# Reshaping a nanobody against yeast mitochondrial acyl carrier protein

We began with a 125-residue nanobody, modelled with all three CDR loops and part of its framework against an acidic, largely helical surface. That surface belonged to our target, the carrier domain of mitochondrial acyl carrier protein from Saccharomyces cerevisiae.

The target: DQVSQRVIDVIKAFDKNSPNIANKQISSDTQFHKDLGLDSLDTVELLVAIEEEFDIEIPDKVADELRSVGETVDYIASNP

The starting nanobody: DVQLVESGGGSVQAGGSLRLSCAASGKDLNILLMGWFRQAPGKEREGVAAGRTRRDKTYYADSVKGRFTVSLDNAENTVYLQMNSLKPEDTALYYCAALVPLGGVGEYLEYYRYWGQGTQVTVSS

The predicted pose of the binder on its target:
Amino acid sequence: DQVSQRVIDVIKAFDKNSPNIANKQISSDTQFHKDLGLDSLDTVELLVAIEEEFDIEIPDKVADELRSVGETVDYIASNP
Amino acid sequence: DVQLVESGGGSVQAGGSLRLSCAASGKDLNILLMGWFRQAPGKEREGVAAGRTRRDKTYYADSVKGRFTVSLDNAENTVYLQMNSLKPEDTALYYCAALVPLGGVGEYLEYYRYWGQGTQVTVSS
């Protein structure tokens, strides 16, 4: 859907100098650490980019628990 | 382009303190996040701490919580890292990083992470 695709687009644009991310197949099951190799601060940077894209705020407790693309999409869809 | 200049590294005995600074410069800066990463010899780079430029919100790796404090001076585009209770395990090359959004014609989303050259922190026992 539209939210999922926008999230995936942010991830692919996140580090354009890292072709390994651009070459990976990203789906709702994709996990930031396990599948994309992002540590916790990398994940914070990604979620900040998502906040900017969607003009939202993600509370710290929620951000600490978002581990996958699908979880992130679900949060955004539930908190327009 | 964004240029990042770190300072404040050095050698200290365990239990000591150091304060790192990183100033960003460039035209039309639109930095979302500034922070610190580190890499010890033989280890992967890891994130240490970061702060939002537009909100009073900070993030820390578990290994440094309670000992390190990140702060930002938005007027100067400068991030600081106060490192207290230093341990030999904190020995590493510390890099400043900045997250900058970019828009492109035909592509609506691009983000760059800019890196400084790094400043060495050495903690002896």

I'll number each chain sequentially, without an antibody scheme, and residues are the binder's unless I assign them to the target. Leu32, Phe37, Tyr59 and Leu99 covered a hydrophobic strip formed by the target's Leu41, Val44 and Val48. Around it, basic residues from CDR2, along with Arg45 and Arg113, met target carboxylates.

Every structure and binding effect here is a computed estimate, not a measurement.

## Round 1

We started with Arg52Lys/Tyr59His/Arg113Tyr. On the target, Arg52 had paired with Glu51, Tyr59 had touched Val44, and Arg113 had bridged Asp15, Asp42 and Glu45. With these mutations, affinity was predicted to decrease, and no reliable pose emerged. Taking a positive charge from that acidic cluster was a plausible cost.

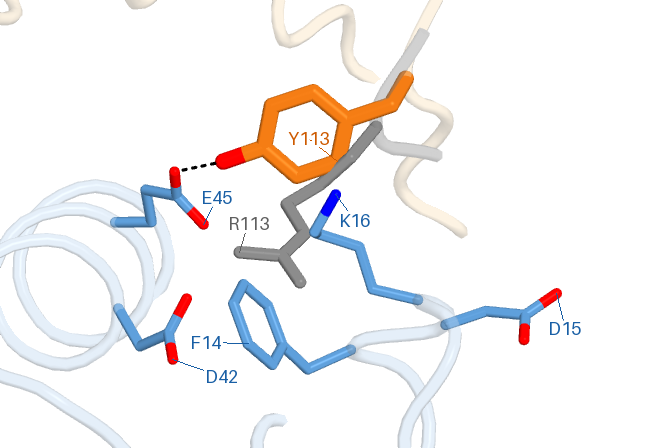
Arg113Tyr beside target Asp15, Asp42 and Glu45, with the old side chain gray, the new one orange and target residues blue. Dashes in these pictures mark polar contacts in a single prediction; some don't hold up in repeat predictions, and the text doesn't count them.

## Round 2

Next came Leu32Phe/Arg55Gly/Leu109Thr. Leu32 had rested on target Val48 and Glu52, Arg55 had bridged target Glu51 and Glu57, and Leu109 had touched target Glu53. For this variant, computed binding strength shrank. Its placement was uncertain, so I can only suspect the lost salt bridges.

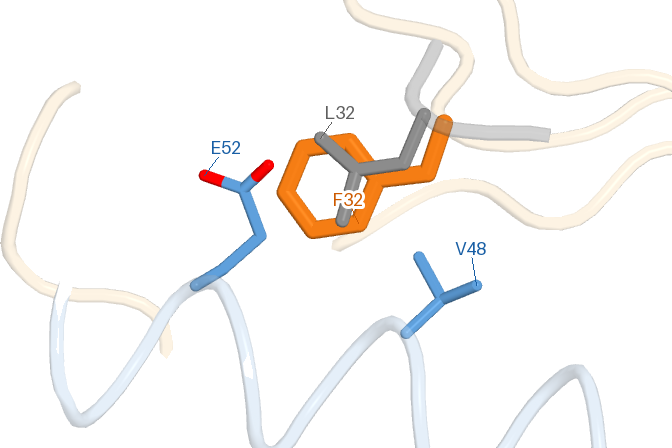
Leu32Phe beside target Val48 and Glu52.

## Round 3

Arg55Asn/Lys57Arg changed that same arginine and the lysine paired with target Asp60. Predicted affinity was roughly maintained, and the starting sequence remained our working design. Asn55 hydrogen-bonded to target Glu57, while Arg57 reached the target's Glu51, Asp60 and Ile58 backbone. The new arginine may have covered for the old one.

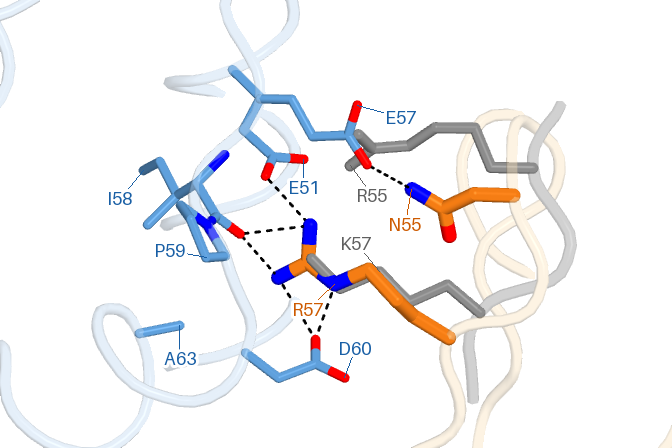
Arg55Asn/Lys57Arg near target Glu51, Glu57, Ile58 and Asp60.

## Round 4

Arg52Lys/Arg54Tyr/Leu99Ile/Leu109Ile replaced two arginines paired with target Glu51 and Glu52, and two leucines touching target Glu45, Val48 and Glu53. This binder was predicted to underperform the working design. Without a dependable pose, we could not tell altered charge pairing from a poor fit of the beta-branched isoleucines.

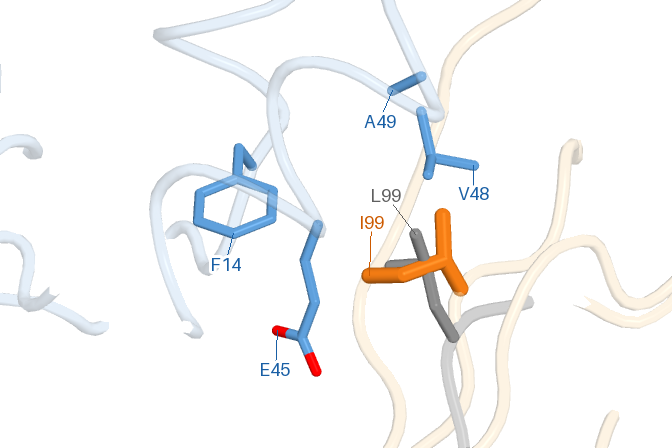
Leu99Ile among target Phe14, Glu45, Val48 and Ala49.

## Round 5

In Leu32Phe/Arg52Gly/Tyr112Leu, the first two positions had shared target Val48, and Tyr112 had leaned on target Lys16. As a result of these mutations, expected affinity decreased. The complex was poorly defined, but glycine could supply neither Arg52's packing nor its charge, which probably contributed.

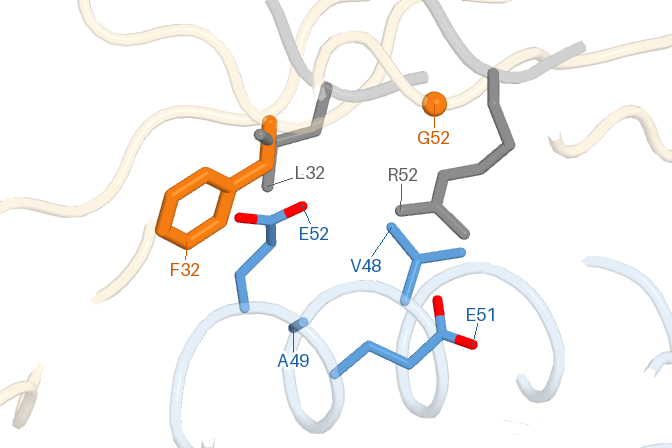
Leu32Phe/Arg52Gly near target Val48, Glu51 and Glu52.

## Round 6

Arg52Ile/Tyr59Lys/Tyr111Asp/Arg113His revisited the positions from round 1 and added Tyr111, which had lain against target Ala49 and hydrogen-bonded to its backbone. In this case, affinity was predicted to fall steeply, with no trustworthy pose. Removing two arginines and adding a carboxylate presumably suited this acidic surface badly.

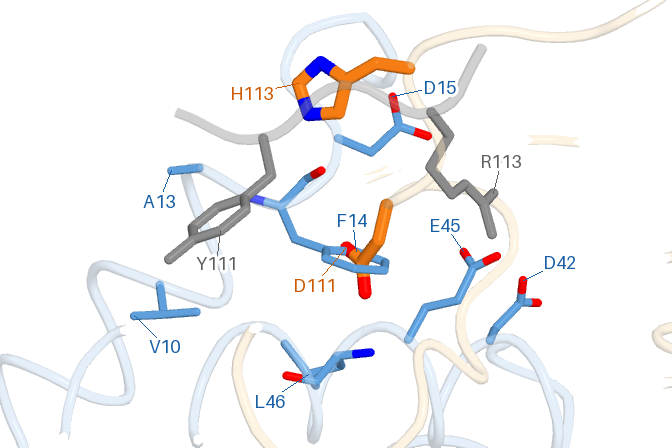
Tyr111Asp/Arg113His, laid onto the earlier design's pose, near target Phe14, Asp15, Asp42 and Glu45.

## Round 7

Leu33Arg/Arg55Pro/Tyr111His/Tyr112Arg altered residues that had touched the target's Glu45, Glu57, Ala49 and Lys16, respectively. For this variant, modelled binding strength shrank sharply. The binder could not be placed reliably, leaving the cause open, but extra net positive charge was evidently not enough.

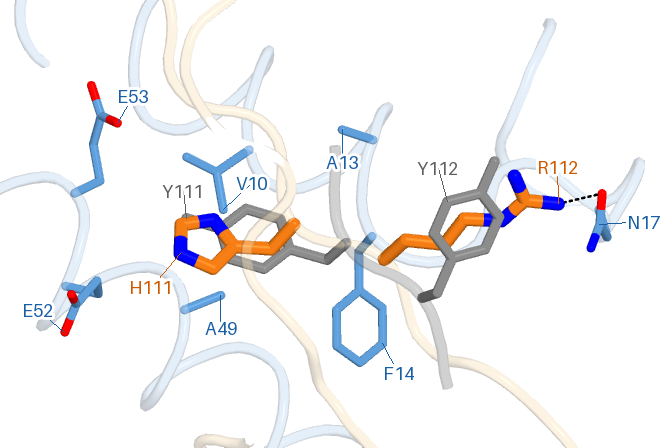
Tyr111His/Tyr112Arg near target Phe14, Asn17, Ala49 and Glu53.

## Round 8

Then we had Leu33Met/Leu109Lys, at leucines that had contacted target Glu45 and Glu53, respectively. Predicted affinity improved, and this became the working design.

Met33 spread across the target's Val44, Glu45 and Val48, whereas Lys109 only grazed target Glu53. Elsewhere, Glu110 gained contact with target Ala13, and Tyr111 lost its hydrogen bond to target Ala49. Flexible methionine may have fitted the hydrophobic strip better, though neither mutation was tried alone.

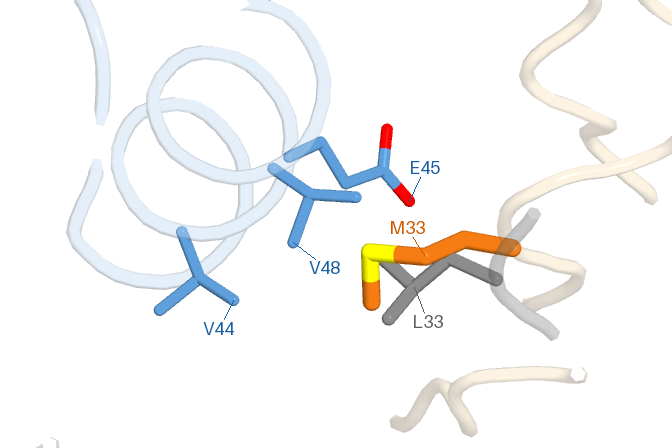
Leu33Met beside target Val44, Glu45 and Val48.

## Round 9

Met34Leu/Ala50Thr/Tyr112Glu followed. Met34 had made no lasting contact, Ala50 had touched target Leu41, and Tyr112 had met target Lys16 and Asn17. This binder was predicted to outperform the working design by a wide margin, and replaced it.

Thr50 hydrogen-bonded to target Glu45, Glu112 formed a salt bridge with target Lys16, and Leu34 stayed off the interface. Tyr59 also gained a hydrogen bond to target Asp60. Better polar pairing was the likely reason. Notice that even this acidic target offered a partner for a glutamate.

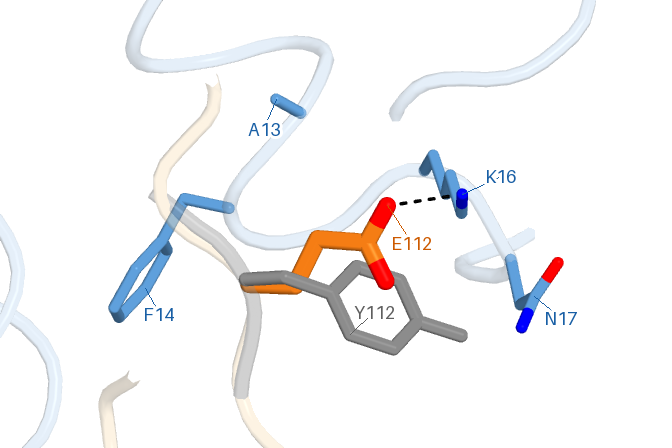
Tyr112Glu beside target Lys16 and Asn17.

## Round 10

Thr50Ala/Tyr111Phe/Arg113Lys changed the threonine bonded to target Glu45, a tyrosine by then hydrogen-bonded to target Glu53, and the arginine lying against target Phe14. As a result, computed affinity dropped heavily.

Ala50 returned to target Leu41, and Phe111 kept most of the ring's packing but no hydrogen bonds. Lys113 held the salt bridges to target Asp42 and Glu45 but left target Phe14. Any of these losses could have mattered.

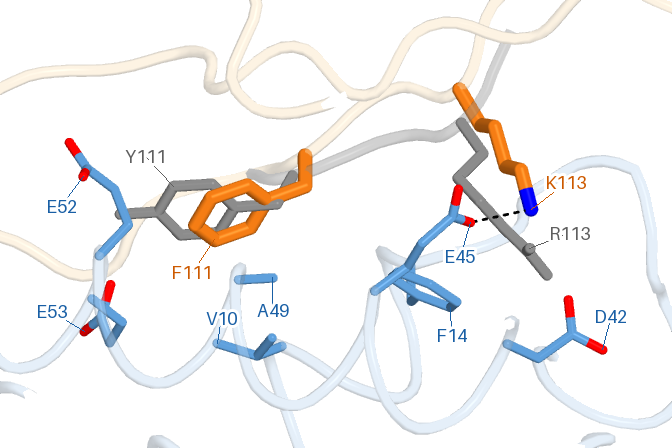
Tyr111Phe/Arg113Lys near target Phe14, Asp42, Glu45 and Glu53.

## Round 11

In Pro101Lys/Leu102Arg/Glu110Ile/Tyr111Phe, the first two positions had lacked steady partners. Glu110 had touched target Ala13, and Tyr111 had sat among target Val10, Ala49, Glu52 and Glu53. With these mutations, affinity was predicted to increase, and we carried all four forward.

Lys101 formed a salt bridge with target Glu52, Arg102 found no stable partner, and Ile110 only brushed target Ala13. Phe111 retained the ring's packing and a main-chain hydrogen bond to target Phe14, so the hydroxyl seemed dispensable here. The new bridge and a more positive CDR3 may both have helped.

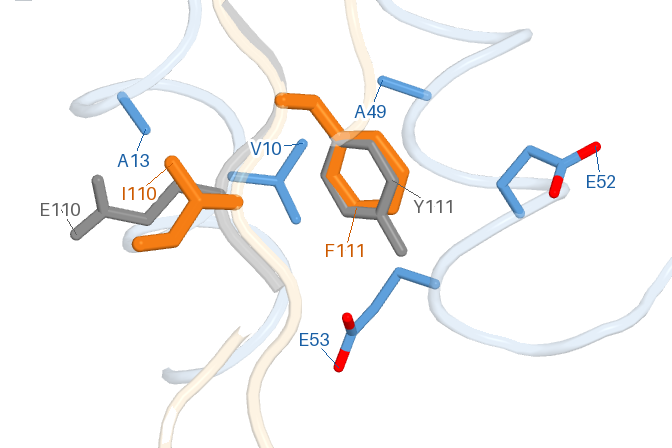
Glu110Ile/Tyr111Phe near target Val10, Ala13, Ala49 and Glu53.

## Round 12

Leu32Tyr/Met33Tyr/Arg113Tyr came next. The CDR1 pair had covered target Glu45, Val48 and Glu52, while Arg113 had held the target's Phe14 and acidic cluster. For this variant, expected binding strength shrank greatly, and no convincing pose appeared. Crowding by the rings and the lost charge were both plausible causes.

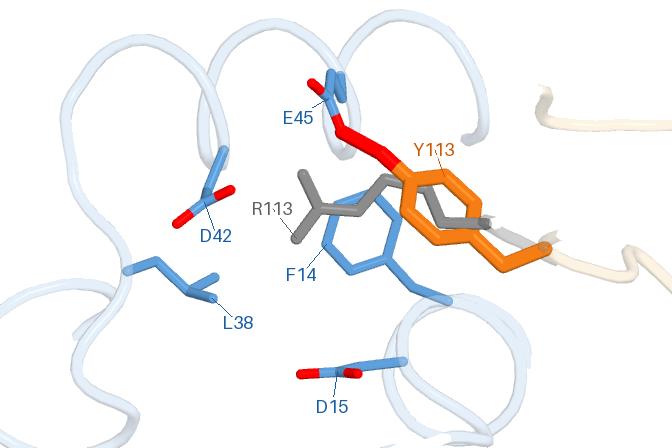
Arg113Tyr among target Phe14, Asp15, Asp42 and Glu45.

## Round 13

Lys101Val/Glu112Asp/Arg113Lys changed the partners of the target's Glu52, Lys16 and acidic cluster, respectively. Predicted affinity worsened.

Asp112 kept its salt bridge, but Val101 hardly reached target Glu52, and Lys113 paired only with target Glu45. I'd infer that lost charge pairing hurt, partly because lysine's single amine could not span partners as arginine's broad guanidinium had.

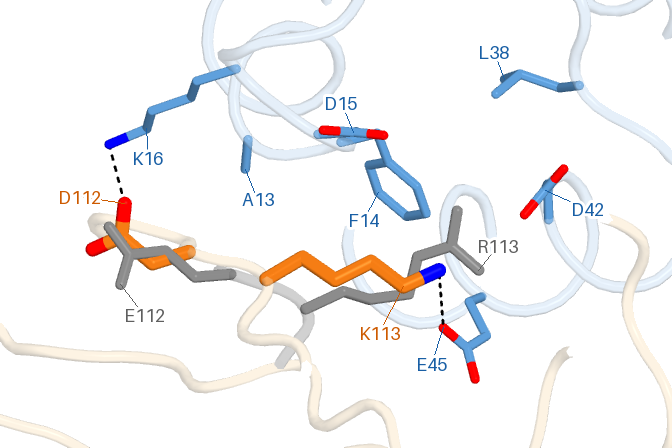
Glu112Asp/Arg113Lys near target Asp15, Lys16, Asp42 and Glu45.

## Round 14

With Arg52Pro/Glu112Arg/Arg113Tyr, we changed residues paired with the target's Glu51, Lys16 and acidic cluster. In the prediction, this binder fell far short of the working design.

Pro52 still touched target Val48, Arg112 switched to target Asp15, and Tyr113 hydrogen-bonded to target Glu45. But the original salt bridges were gone, as was Phe37's packing, and the new contacts apparently could not compensate.

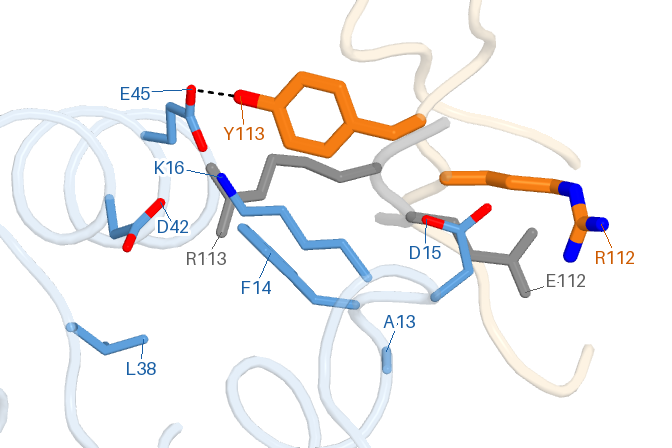
Glu112Arg/Arg113Tyr near target Phe14, Asp15, Lys16 and Glu45.

## Round 15

Arg52Glu/Tyr59Asp/Tyr108His/Phe111His altered the partners of target Glu51 and Val44, a tyrosine skimming target Asp9, and the ring beside target Val10. As a result, modelled affinity decreased sharply.

His108 gained a hydrogen bond to target Glu53, but Glu52 in the binder made no salt bridge, and His111 lost target Val10 and Phe14. Two new carboxylates facing an acidic surface probably added repulsion.

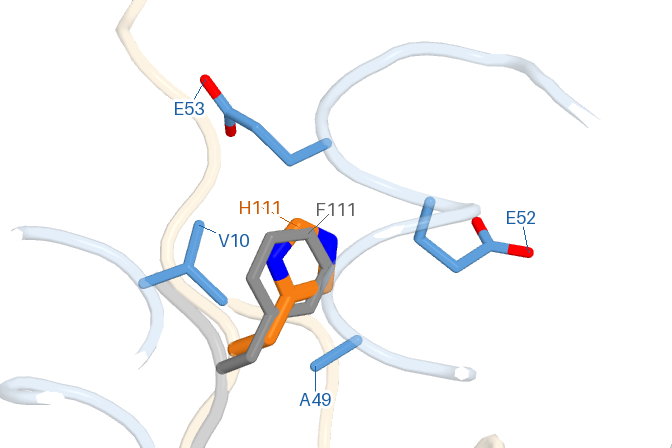
Phe111His among target Val10, Ala49, Glu52 and Glu53.

## Round 16

Then came Arg55Thr/Tyr59His/Phe111Trp/Arg113Tyr. Arg55 had paired with target Glu57, Tyr59 had covered target Val44, and both CDR3 residues had bonded to the backbone of target Phe14. In this case, affinity was expected to decrease greatly. No pose was secure enough to explain it, though losing two arginines was a reasonable suspect.

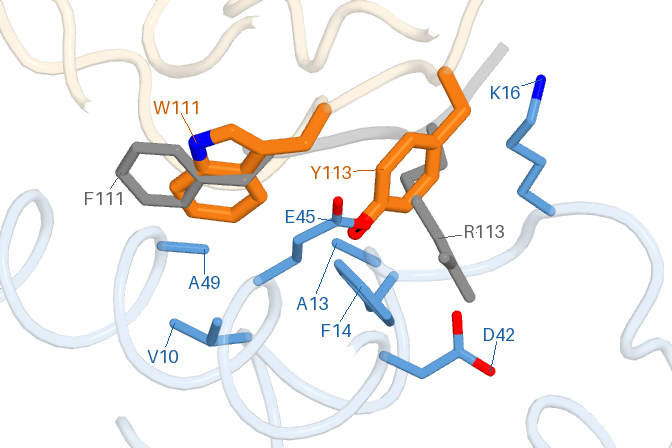
Phe111Trp/Arg113Tyr near target Val10, Phe14, Asp42 and Glu45.

## Round 17

Leu32Phe/Leu99Tyr/Phe111Trp enlarged three side chains. On the target, Leu32 had touched Glu52, Leu99 had met Phe14, Val48 and Ala49, and Phe111 had lain between Val10 and Glu53. For this variant, predicted binding strength shrank markedly.

All three rings found contacts, but the binder shifted. Phe37 left target Leu41 and Asp42, and Gly47 lost its backbone hydrogen bond to target Asp39. The extra bulk may have levered the framework away.

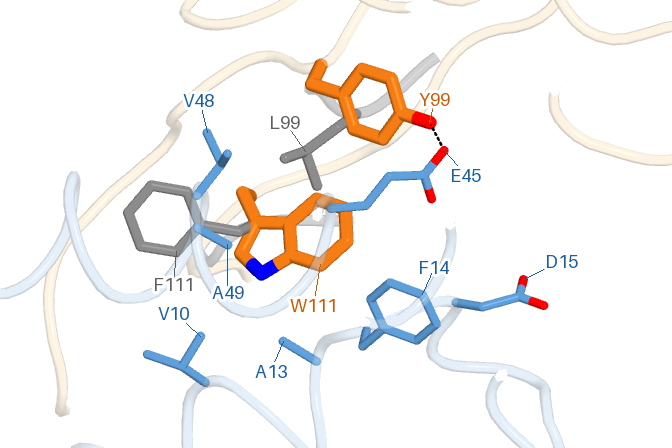
Leu99Tyr/Phe111Trp near target Ala13, Phe14, Glu45 and Ala49.

## Round 18

In Met33Lys/Arg52Met/Lys109His/Ile110Met, the first two residues had shared target Val48, Lys109 had bonded to the backbone of target Glu53, and Ile110 had grazed target Ala13. Computed affinity worsened severely, and the pose was unresolved. Moving a positive charge from its salt bridge onto the hydrophobic strip might have been costly.

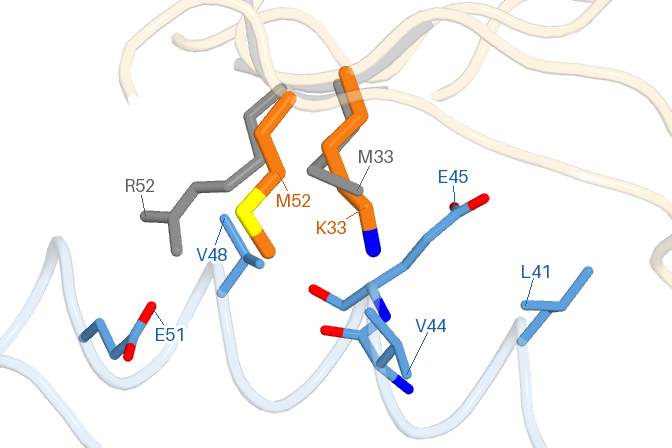
Met33Lys/Arg52Met near target Val44, Glu45, Val48 and Glu51.

## Round 19

Thr50Gln/Arg52Pro/Arg54Ser lay entirely in CDR2. Thr50 had bonded to target Glu45, Arg52 had paired with target Glu51, and Arg54 had only skimmed target Glu52. This binder was predicted to trail the working design by a long way.

Gln50 scarcely met the target, Pro52 kept only target Val48, and Ser54 had no steady partner. Phe37 lost its packing too, suggesting that CDR2 had helped seat the framework.

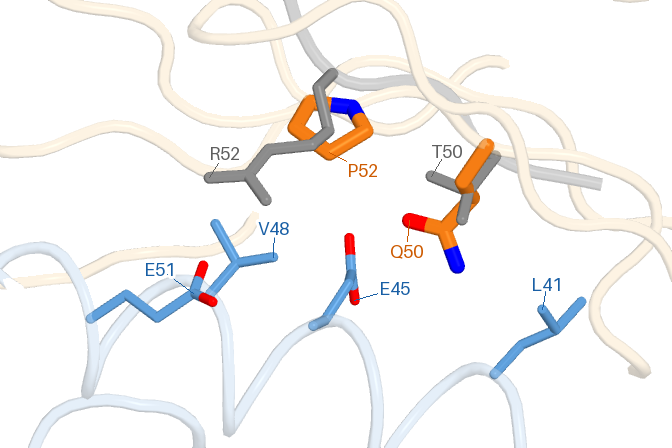
Thr50Gln/Arg52Pro near target Leu41, Glu45, Val48 and Glu51.

## What this target wants

The best design came from round 11 and was predicted to bind far better than the start, with a confidently modelled interface. It carried Leu33Met/Met34Leu/Ala50Thr/Pro101Lys/Leu102Arg/Leu109Lys/Glu110Ile/Tyr111Phe/Tyr112Glu.

Its sequence: DVQLVESGGGSVQAGGSLRLSCAASGKDLNILMLGWFRQAPGKEREGVATGRTRRDKTYYADSVKGRFTVSLDNAENTVYLQMNSLKPEDTALYYCAALVKRGGVGEYKIFERYWGQGTQVTVSS

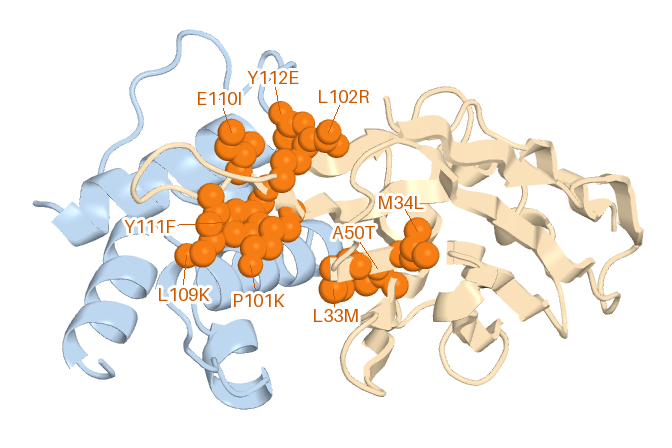
The final complex, with the target pale blue, the binder pale orange and side chains that differ from the start as orange spheres.

So what did the predictions favor? At the center, they favored a close hydrophobic fit: Met33 and Leu99 on target Val48, Phe37 on target Leu41, Tyr59 on target Val44, and phenylalanine or tyrosine at 111 against target Val10 and Ala49. Thr50 added a small hydrogen-bond donor for target Glu45.

Around that center, they favored matched charges: Arg113 for target Asp15, Asp42 and Glu45, Arg52 for target Glu51, Lys101 for target Glu52, basic residues at 55 and 57 for target Glu57 and Asp60, and an acid at 112 for target Lys16.

Mutations always came in groups, so these individual roles remain inferences. Still, every variant that replaced Arg52 or Arg113, even with lysine, was predicted to bind more weakly. The predictions favored keeping both, and avoiding new acids in CDR2, larger rings at 32, 99 and 111, and changes that lifted Phe37 off the target.